# Mutating a nanobody against a phage head-tail adapter

The target is a phage head-tail adapter protein from Cytophagales, possibly a single domain of it. The site consists mostly of strands, mixing hydrophobic and charged side chains, with an acidic loop alongside.

Target sequence: MIDLNNFRYIISIFNILKEKNSVGQEKEVLNHYSDFYCAKYDWSNKEQYEGKNLIESNIKVFRIYYDENINTSYVLKFEDKFYDIKGVKEIGYKDGIEITAQYKSNK

Starting nanobody: QVQLQESGGGLVQAGGSLRLSCAVSGIDFSNYILYWYRQAPGKQRELVAIINAKGKTIYADSAKGRFTISRDNTKNTVYLQMDNLKPEDTAVYYCNALRRRDEYWGQGTQVTVSS

This is the structural model for those sequences.
């Protein structure tokens, strides 16, 4: 069940297209798919038994209303950073989707 | 050479208004997504507003009802009208343009809201 009161953040979602530039070279480019209000929480792996577990700070989890097209080939921008989408999981019965995203340095 | 240059910042009293501009040169920005971000001292940069190439807008909670993003493609300029300013709006404001794999940032303009 999606809780609307937690939709306080914004993400931009892009799909990847292949396009030719003016000299015929094929490049992968970001095509703006949509922007969404979303709920956000960081992936937490707080523990831990004996030693310390390092929290993977590169992972964020977002929840948005259901969308049938977003998949792991899509790219997500949150704040000023880009993330690869690593997983998309349906919530309930088409109530929403949960997107697992990992920060990657560009280039 | 692409340049984004913000202007219109300054000192204003709480409740006042400012209009920020971001002039873009070196590209035709009509197909770009345009963002305004801000960064207060000691805080992470945060999104303020987005306007896409077709003019659709979306606003962060801190901006809703008070700020308006707009674009003028003939002047290659994006604007942020800021009304009913609060001390919490004090920050350096940055414009950001994105299309495909091309992303550009401005240098920022300071907005200071005194109580």
């Amino acid at each position: 069940m999606i809780d609307l009161n937690n939709f306080r953040y914004i993400i931009s979602i892009f799909n990847i297209l292949k396009e030719k530039n003016s000299v015929g070279q094929e490049k992968e480019v970001l095509n703006h798919y949509s922007d969404f209000y979303c709920a956000k929480y960081d992936w937490s792996n707080k523990e831990q038994y004996e030693g310390k577990n390092l929290i993977e700070s590169n992972i964020k989890v977002f929840r948005i209303y259901y969308d049938e097209n977003i998949n792991t080939s899509y790219v997500l921008k949150f704040e000023d950073k880009f993330y690869d989408i690593k997983g998309v999981k349906e919530i309930g019965y088409k109530d929403g989707i949960e997107i697992t995203a990992q920060y990657k340095s560009n280039k | 050479q692409v340049q984004l240059q913000e202007s219109g910042g300054g000192l204003v009293q709480a409740g006042g208004s400012l209009r920020l501009s971001c002039a873009v040169s070196g590209i035709d920005f009509s197909n770009y997504i345009l963002y305004w971000y801000r960064q207060a001292p000691g805080k992470q940069r945060e999104l303020v507003a987005i306007i896409n190439a077709k003019g659709k807008t979306i606003y962060a909670d801190s901006a809703k009802g008070r700020f308006t993003i707009s674009r003028d493609n003939t002047k290659n300029t994006v604007y942020l009208q800021m009304d009913n300013l609060k001390p919490e709006d004090t920050a350096v404001y940055y414009c950001n343009a994105l299309r495909r794999r091309d992303e550009y940032w401005g240098q920022g303009t300071q907005v200071t809201v005194s109580s």

All structures and binding effects here are computed, so however plausible, they remain unmeasured. Numbering is sequential along each chain rather than by an antibody scheme. Each step mutates the parent sequence, meaning the best design so far.

## Step 1: Y35W

What does a larger ring do at CDR1 position 35?

Result: Y35W gives a large predicted loss. The tyrosine hydrogen-bonds to target S12 and rests against target K77, while the mutant has no reliable pose. Tryptophan lacks the hydroxyl and may be too bulky.

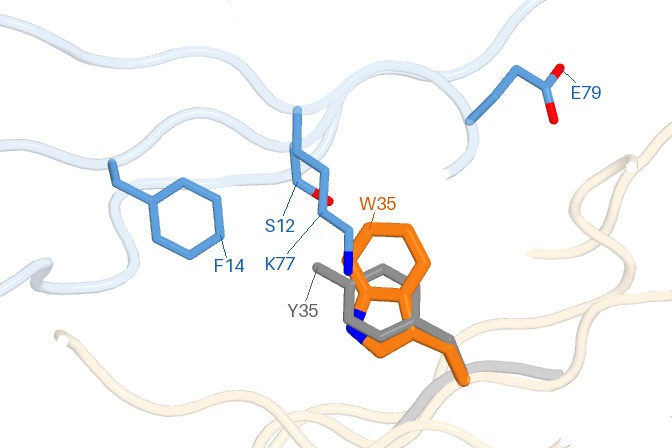
Y35W overlaid on the parent pose near target S12 and K77, with the old side chain gray, the new orange and target residues blue. Dashes in these pictures mark polar contacts in a single prediction; the description keeps to bonds found in a majority of the models.

## Step 2: L98V and R101L

How does CDR3 respond to a shorter hydrophobe and one less charge?

Result: Computed binding goes down sharply. In the parent, L98 sits against target F14 and F82, and R101 grazes target E28 and V29. The mutant cannot be placed confidently. Valine may fall short of the aromatic rings, but either mutation could be responsible.

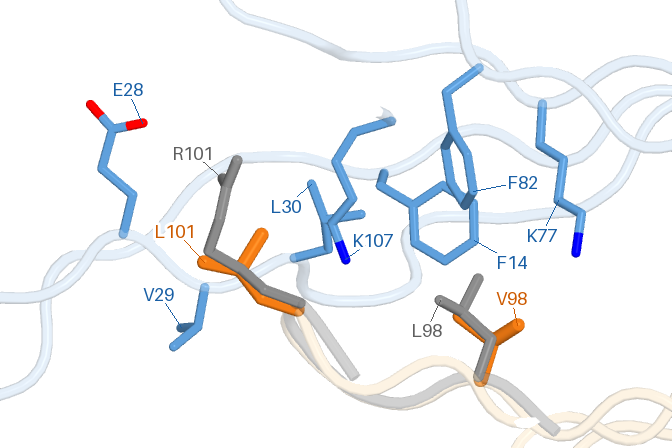
L98V and R101L with target F14, E28, V29 and F82.

## Step 3: Y35L and R101H

What about leucine at 35 with histidine at 101?

Result: The pair underperforms badly in silico, leaving no dependable pose. Leucine cannot reproduce the hydrogen bond to target S12, although altering R101 near target V29 may also contribute.

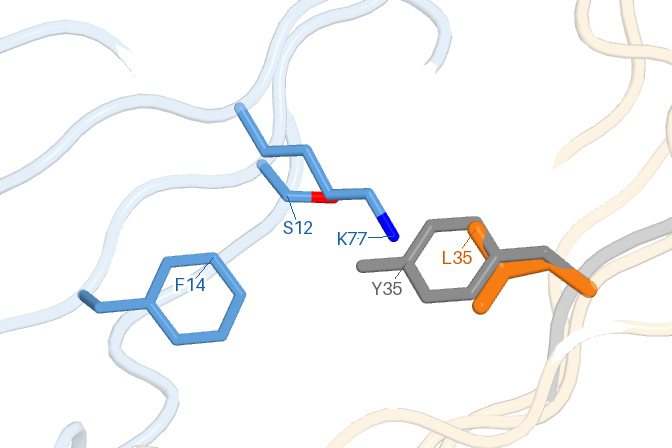
Y35L overlaid on the parent pose, with target S12, F14 and K77.

## Step 4: N52D

What happens when CDR2 takes on a negative charge?

Result: N52D brings a predicted gain and enters the parent sequence. The asparagine only brushes target H32. The aspartate lies near target D35, normally an unfavorable pairing, but binder I50 now also packs against that residue. The added packing may outweigh the repulsion.

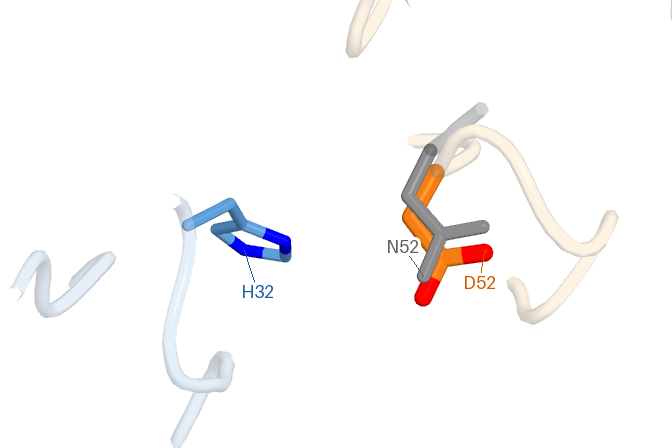
N52D beside target H32.

## Step 5: I33V and L34V

How do two valines fare in CDR1?

Result: The predicted effect is positive, and both are carried forward. V33 keeps isoleucine's contact with target H32, while position 34 has no steady contact before or after. Binder Y35 gains packing against target S12, and R100 adds a backbone hydrogen bond to target L30. Smaller side chains may let the nanobody settle closer, though neither mutation is tested alone.

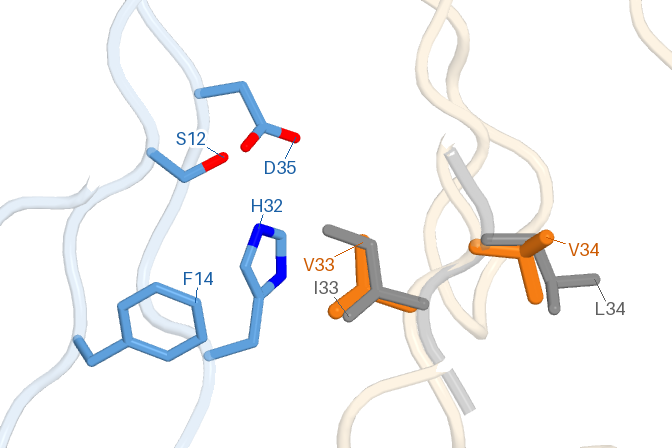
I33V and L34V with target S12, F14, H32 and D35.

## Step 6: Y35F and E103K

What follows from removing a hydroxyl and reversing a CDR3 charge?

Result: The combination is predicted to be strongly deleterious, and its pose is uncertain. Phenylalanine cannot hydrogen-bond to target S12, and lysine would turn E103's salt bridge with target K77 into a meeting of like charges. Either could explain the loss.

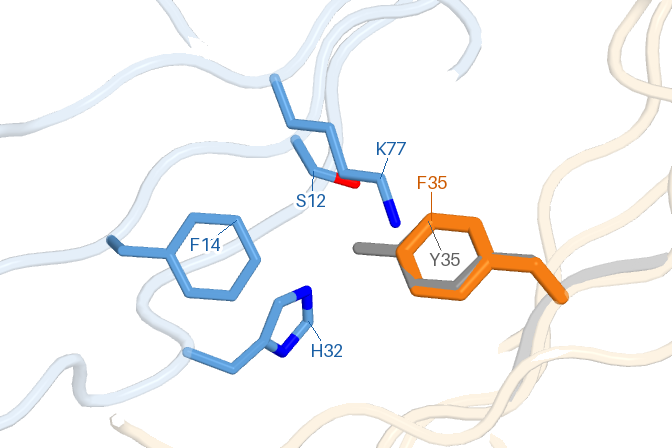
Y35F superimposed on the parent pose near target S12 and K77.

## Step 7: Y35D

Does a small acid suit position 35?

Result: Computed binding falls steeply, and no convincing pose emerges. Aspartate could in principle attract target K77, but probably cannot replace the tyrosine's reach and packing against target S12 and K77.

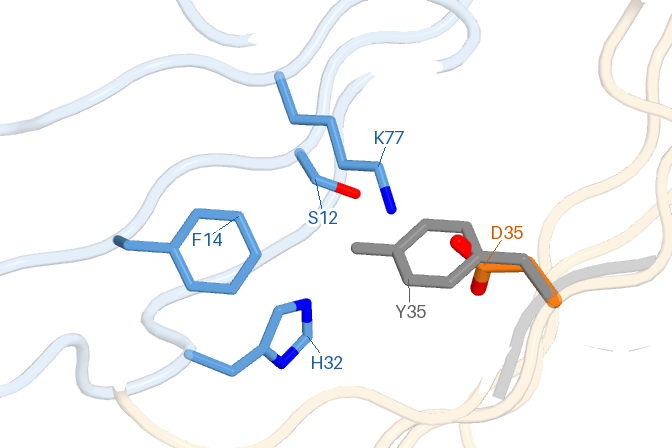
Y35D laid onto the parent pose, with target S12, F14, H32 and K77.

## Step 8: Y59F and N96Y

What if CDR2 loses a hydroxyl while CDR3 gains a ring?

Result: The predicted loss is large. The pose shifts, and position 59 trades its backbone hydrogen bond with target Y37 for a glancing contact with target L4. Target K77 loses both its hydrogen bond to binder N96 and its salt bridge to binder E103. The bulkier Y96, which makes no steady contact, may not fit.

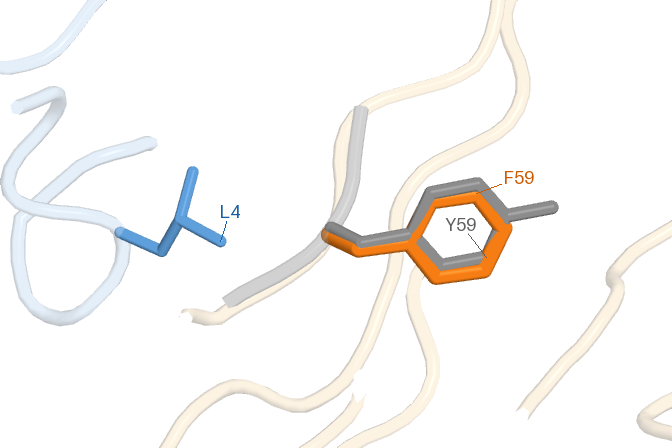
Y59F near target L4, with the old binder overlaid on the new pose.

## Step 9: V33E and Y35F

How does glutamate at 33 combine with phenylalanine at 35?

Result: The predicted effect is strongly negative, with no trustworthy pose. V33E puts a charge where valine meets target H32, and Y35F again removes the hydroxyl that bonds to target S12. Their contributions cannot be separated.

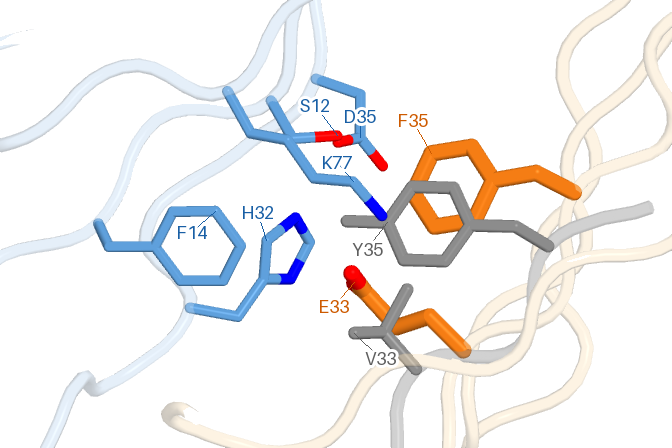
V33E and Y35F with target S12, H32, D35 and K77.

## Step 10: D52G

What does removing the side chain at 52 do?

Result: D52G underperforms by a wide margin in silico. Glycine removes the like-charge pairing with target D35 and makes no steady contact. The contacts do not explain the loss, but glycine may make CDR2 too flexible.

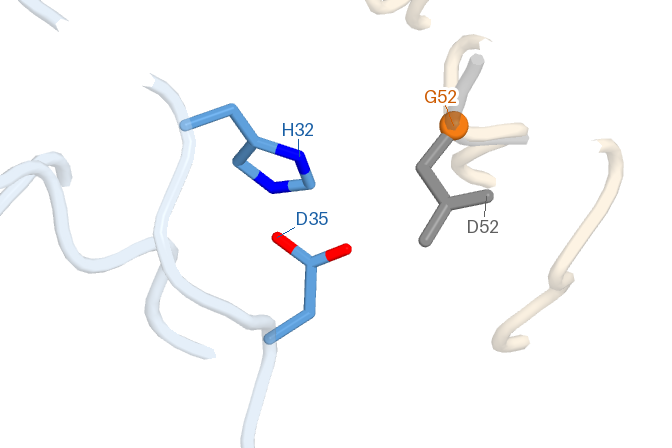
D52G with target H32 and D35.

## Step 11: Y35S and N96G

What comes of shrinking positions 35 and 96 together?

Result: Computed binding drops heavily. The nanobody adopts a different pose, with S35 hydrogen-bonding to target Y37 instead of target S12, and G96 making no lasting contact. Both original residues touch target K77, so together they may anchor the parent pose.

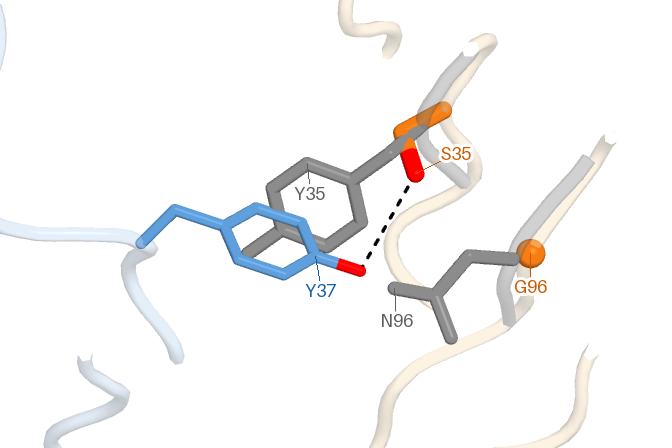
Y35S and N96G near target Y37, with the old binder overlaid on the new pose.

## Step 12: Y59F

What does Y59F do alone?

Result: It is predicted to be neutral, and the parent sequence stays. The hydrogen bond to target Y37 survives because it uses the binder's backbone. This suggests that N96Y, alone or in combination, drives the loss in step 8.

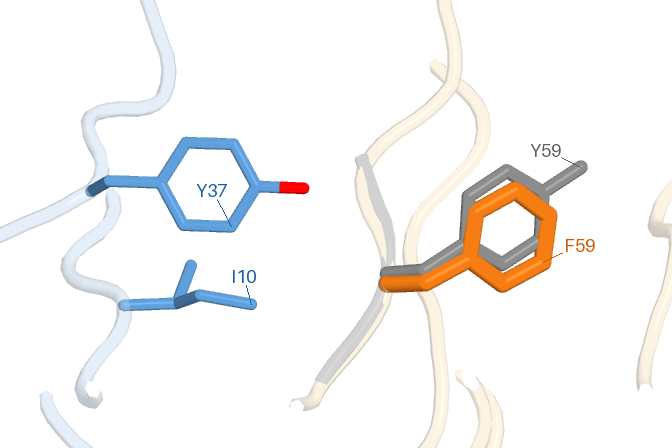
Y59F with target I10 and Y37.

## Step 13: Y35H

Can a different polar ring serve at 35?

Result: Y35H produces a large predicted loss, and its pose is unresolved. Histidine can form hydrogen bonds, but it may be too short to reach target S12 while lying against target K77 as tyrosine does.

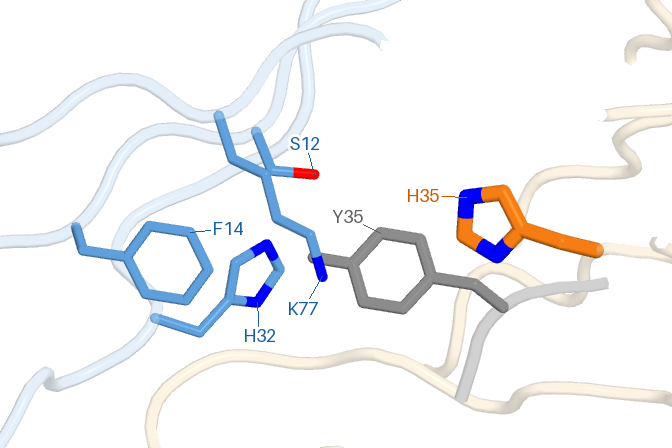
Y35H with target S12, F14, H32 and K77.

## Step 14: R100K

How does lysine compare with arginine at CDR3 position 100?

Result: Computed binding is about unchanged, and R100 is retained. Lysine preserves the salt bridge, packing and backbone hydrogen bond with target E19, V29 and L30, respectively. It adds packing against target E19, as binder R45 does against target D80. Either long, positive side chain seems adequate.

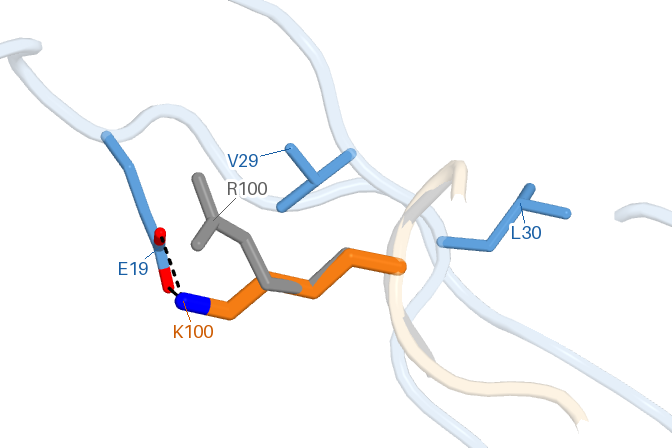
R100K with target E19, V29 and L30.

## Step 15: I50L and R100Y

What about leucine at 50 with an aromatic ring at 100?

Result: This pair is predicted to be highly deleterious. L50 still meets target D35 and Y100 still meets target V29, but the salt bridge to target E19 and backbone bond to target L30 disappear. Binder I58 also loses contact with target F36, and R101 its hydrogen bond to target E28. The missing charge is a plausible cause, though I50L may contribute.

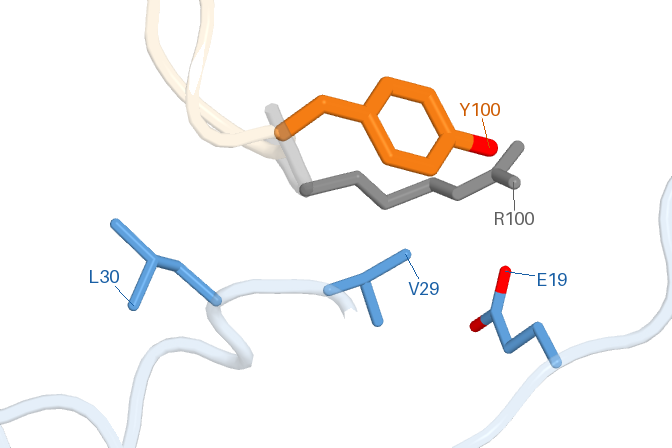
R100Y beside target E19, V29 and L30.

## Step 16: L98A

What happens when position 98 is trimmed to a methyl group?

Result: Computed binding goes far down. Leucine packs against target F14 and F82, whereas alanine only skims target F14 and K77. Binder R100 and R101 lose their bonds to target E19, L30 and E28. New contacts, including a salt bridge from R101 to target D84, apparently cannot compensate. Leucine probably holds CDR3 in position.

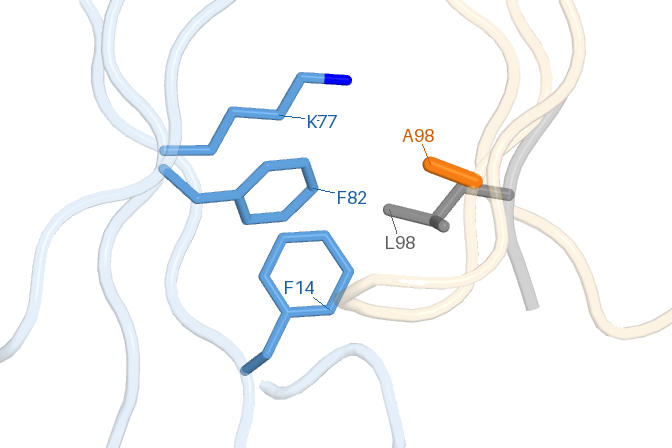
L98A with target F14, K77 and F82.

## Step 17: K56G

How does glycine fare at CDR2 position 56?

Result: K56G underperforms severely in silico and lacks a reliable pose. The lysine makes only faint contact with target S34, which hardly explains the outcome. A change in loop conformation is one possibility.

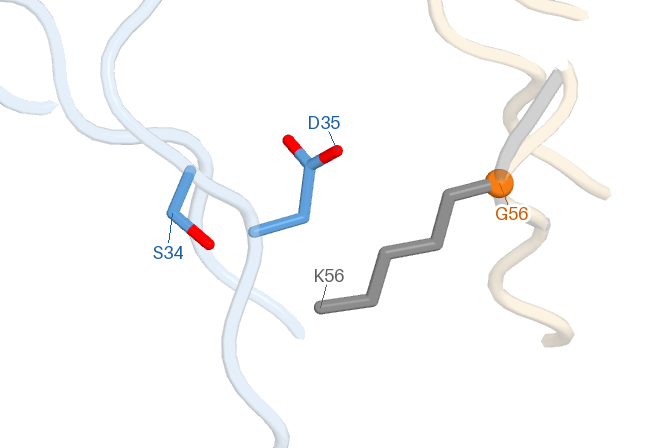
K56G overlaid on the parent pose near target S34 and D35.

## Step 18: E103D

What does a shorter acid do at 103?

Result: E103D outperforms the parent sequence in silico and is kept. The salt bridge with target K77 gives way to a light touch on target F82, and binder R101 loses its hydrogen bond to the backbone of target E28. These changes do not account for the gain.

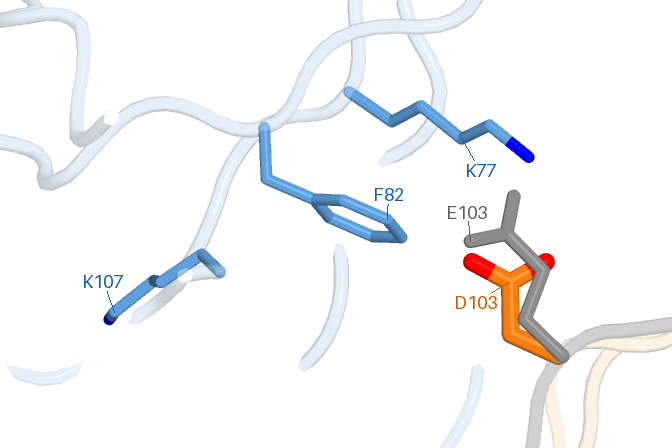
E103D with target K77, F82 and K107.

## The final design and what the target wants

The best design carries I33V, L34V, N52D and E103D, a large predicted gain over the start, with a confidently modelled interface.

Final nanobody: QVQLQESGGGLVQAGGSLRLSCAVSGIDFSNYVVYWYRQAPGKQRELVAIIDAKGKTIYADSAKGRFTISRDNTKNTVYLQMDNLKPEDTAVYYCNALRRRDDYWGQGTQVTVSS

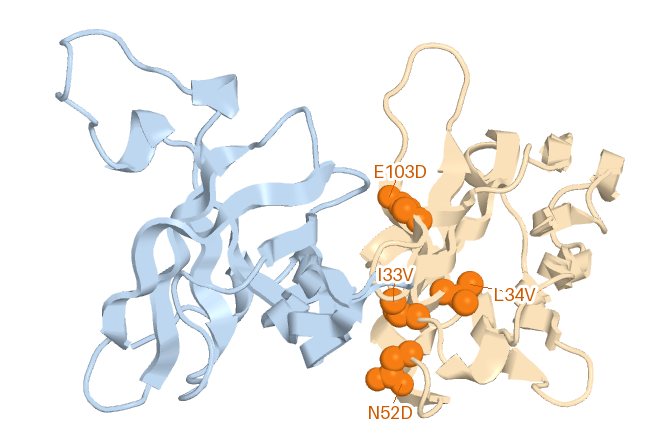
The final complex, with the target pale blue, the binder pale orange and the mutated side chains as orange spheres.

The predictions favor tyrosine at binder position 35, spanning target S12 and K77, and leucine at 98 against target F14 and F82. They favor a long, positive side chain at 100 for target E19 and, less certainly, asparagine at 96 for target K77. Binder Y37, R45, L47 and W105 engage the target's E79–D80 loop, and I58 covers target I10 and Y37, though none of these is varied.

Around that core, the models prefer the valine pair at 33 and 34 and aspartates at 52 and 103, while 59 accepts tyrosine or phenylalanine. They argue against replacing Y35, shortening L98, adding bulk at 96, or placing glycine at 52 or 56, where sparse contacts understate the predicted cost.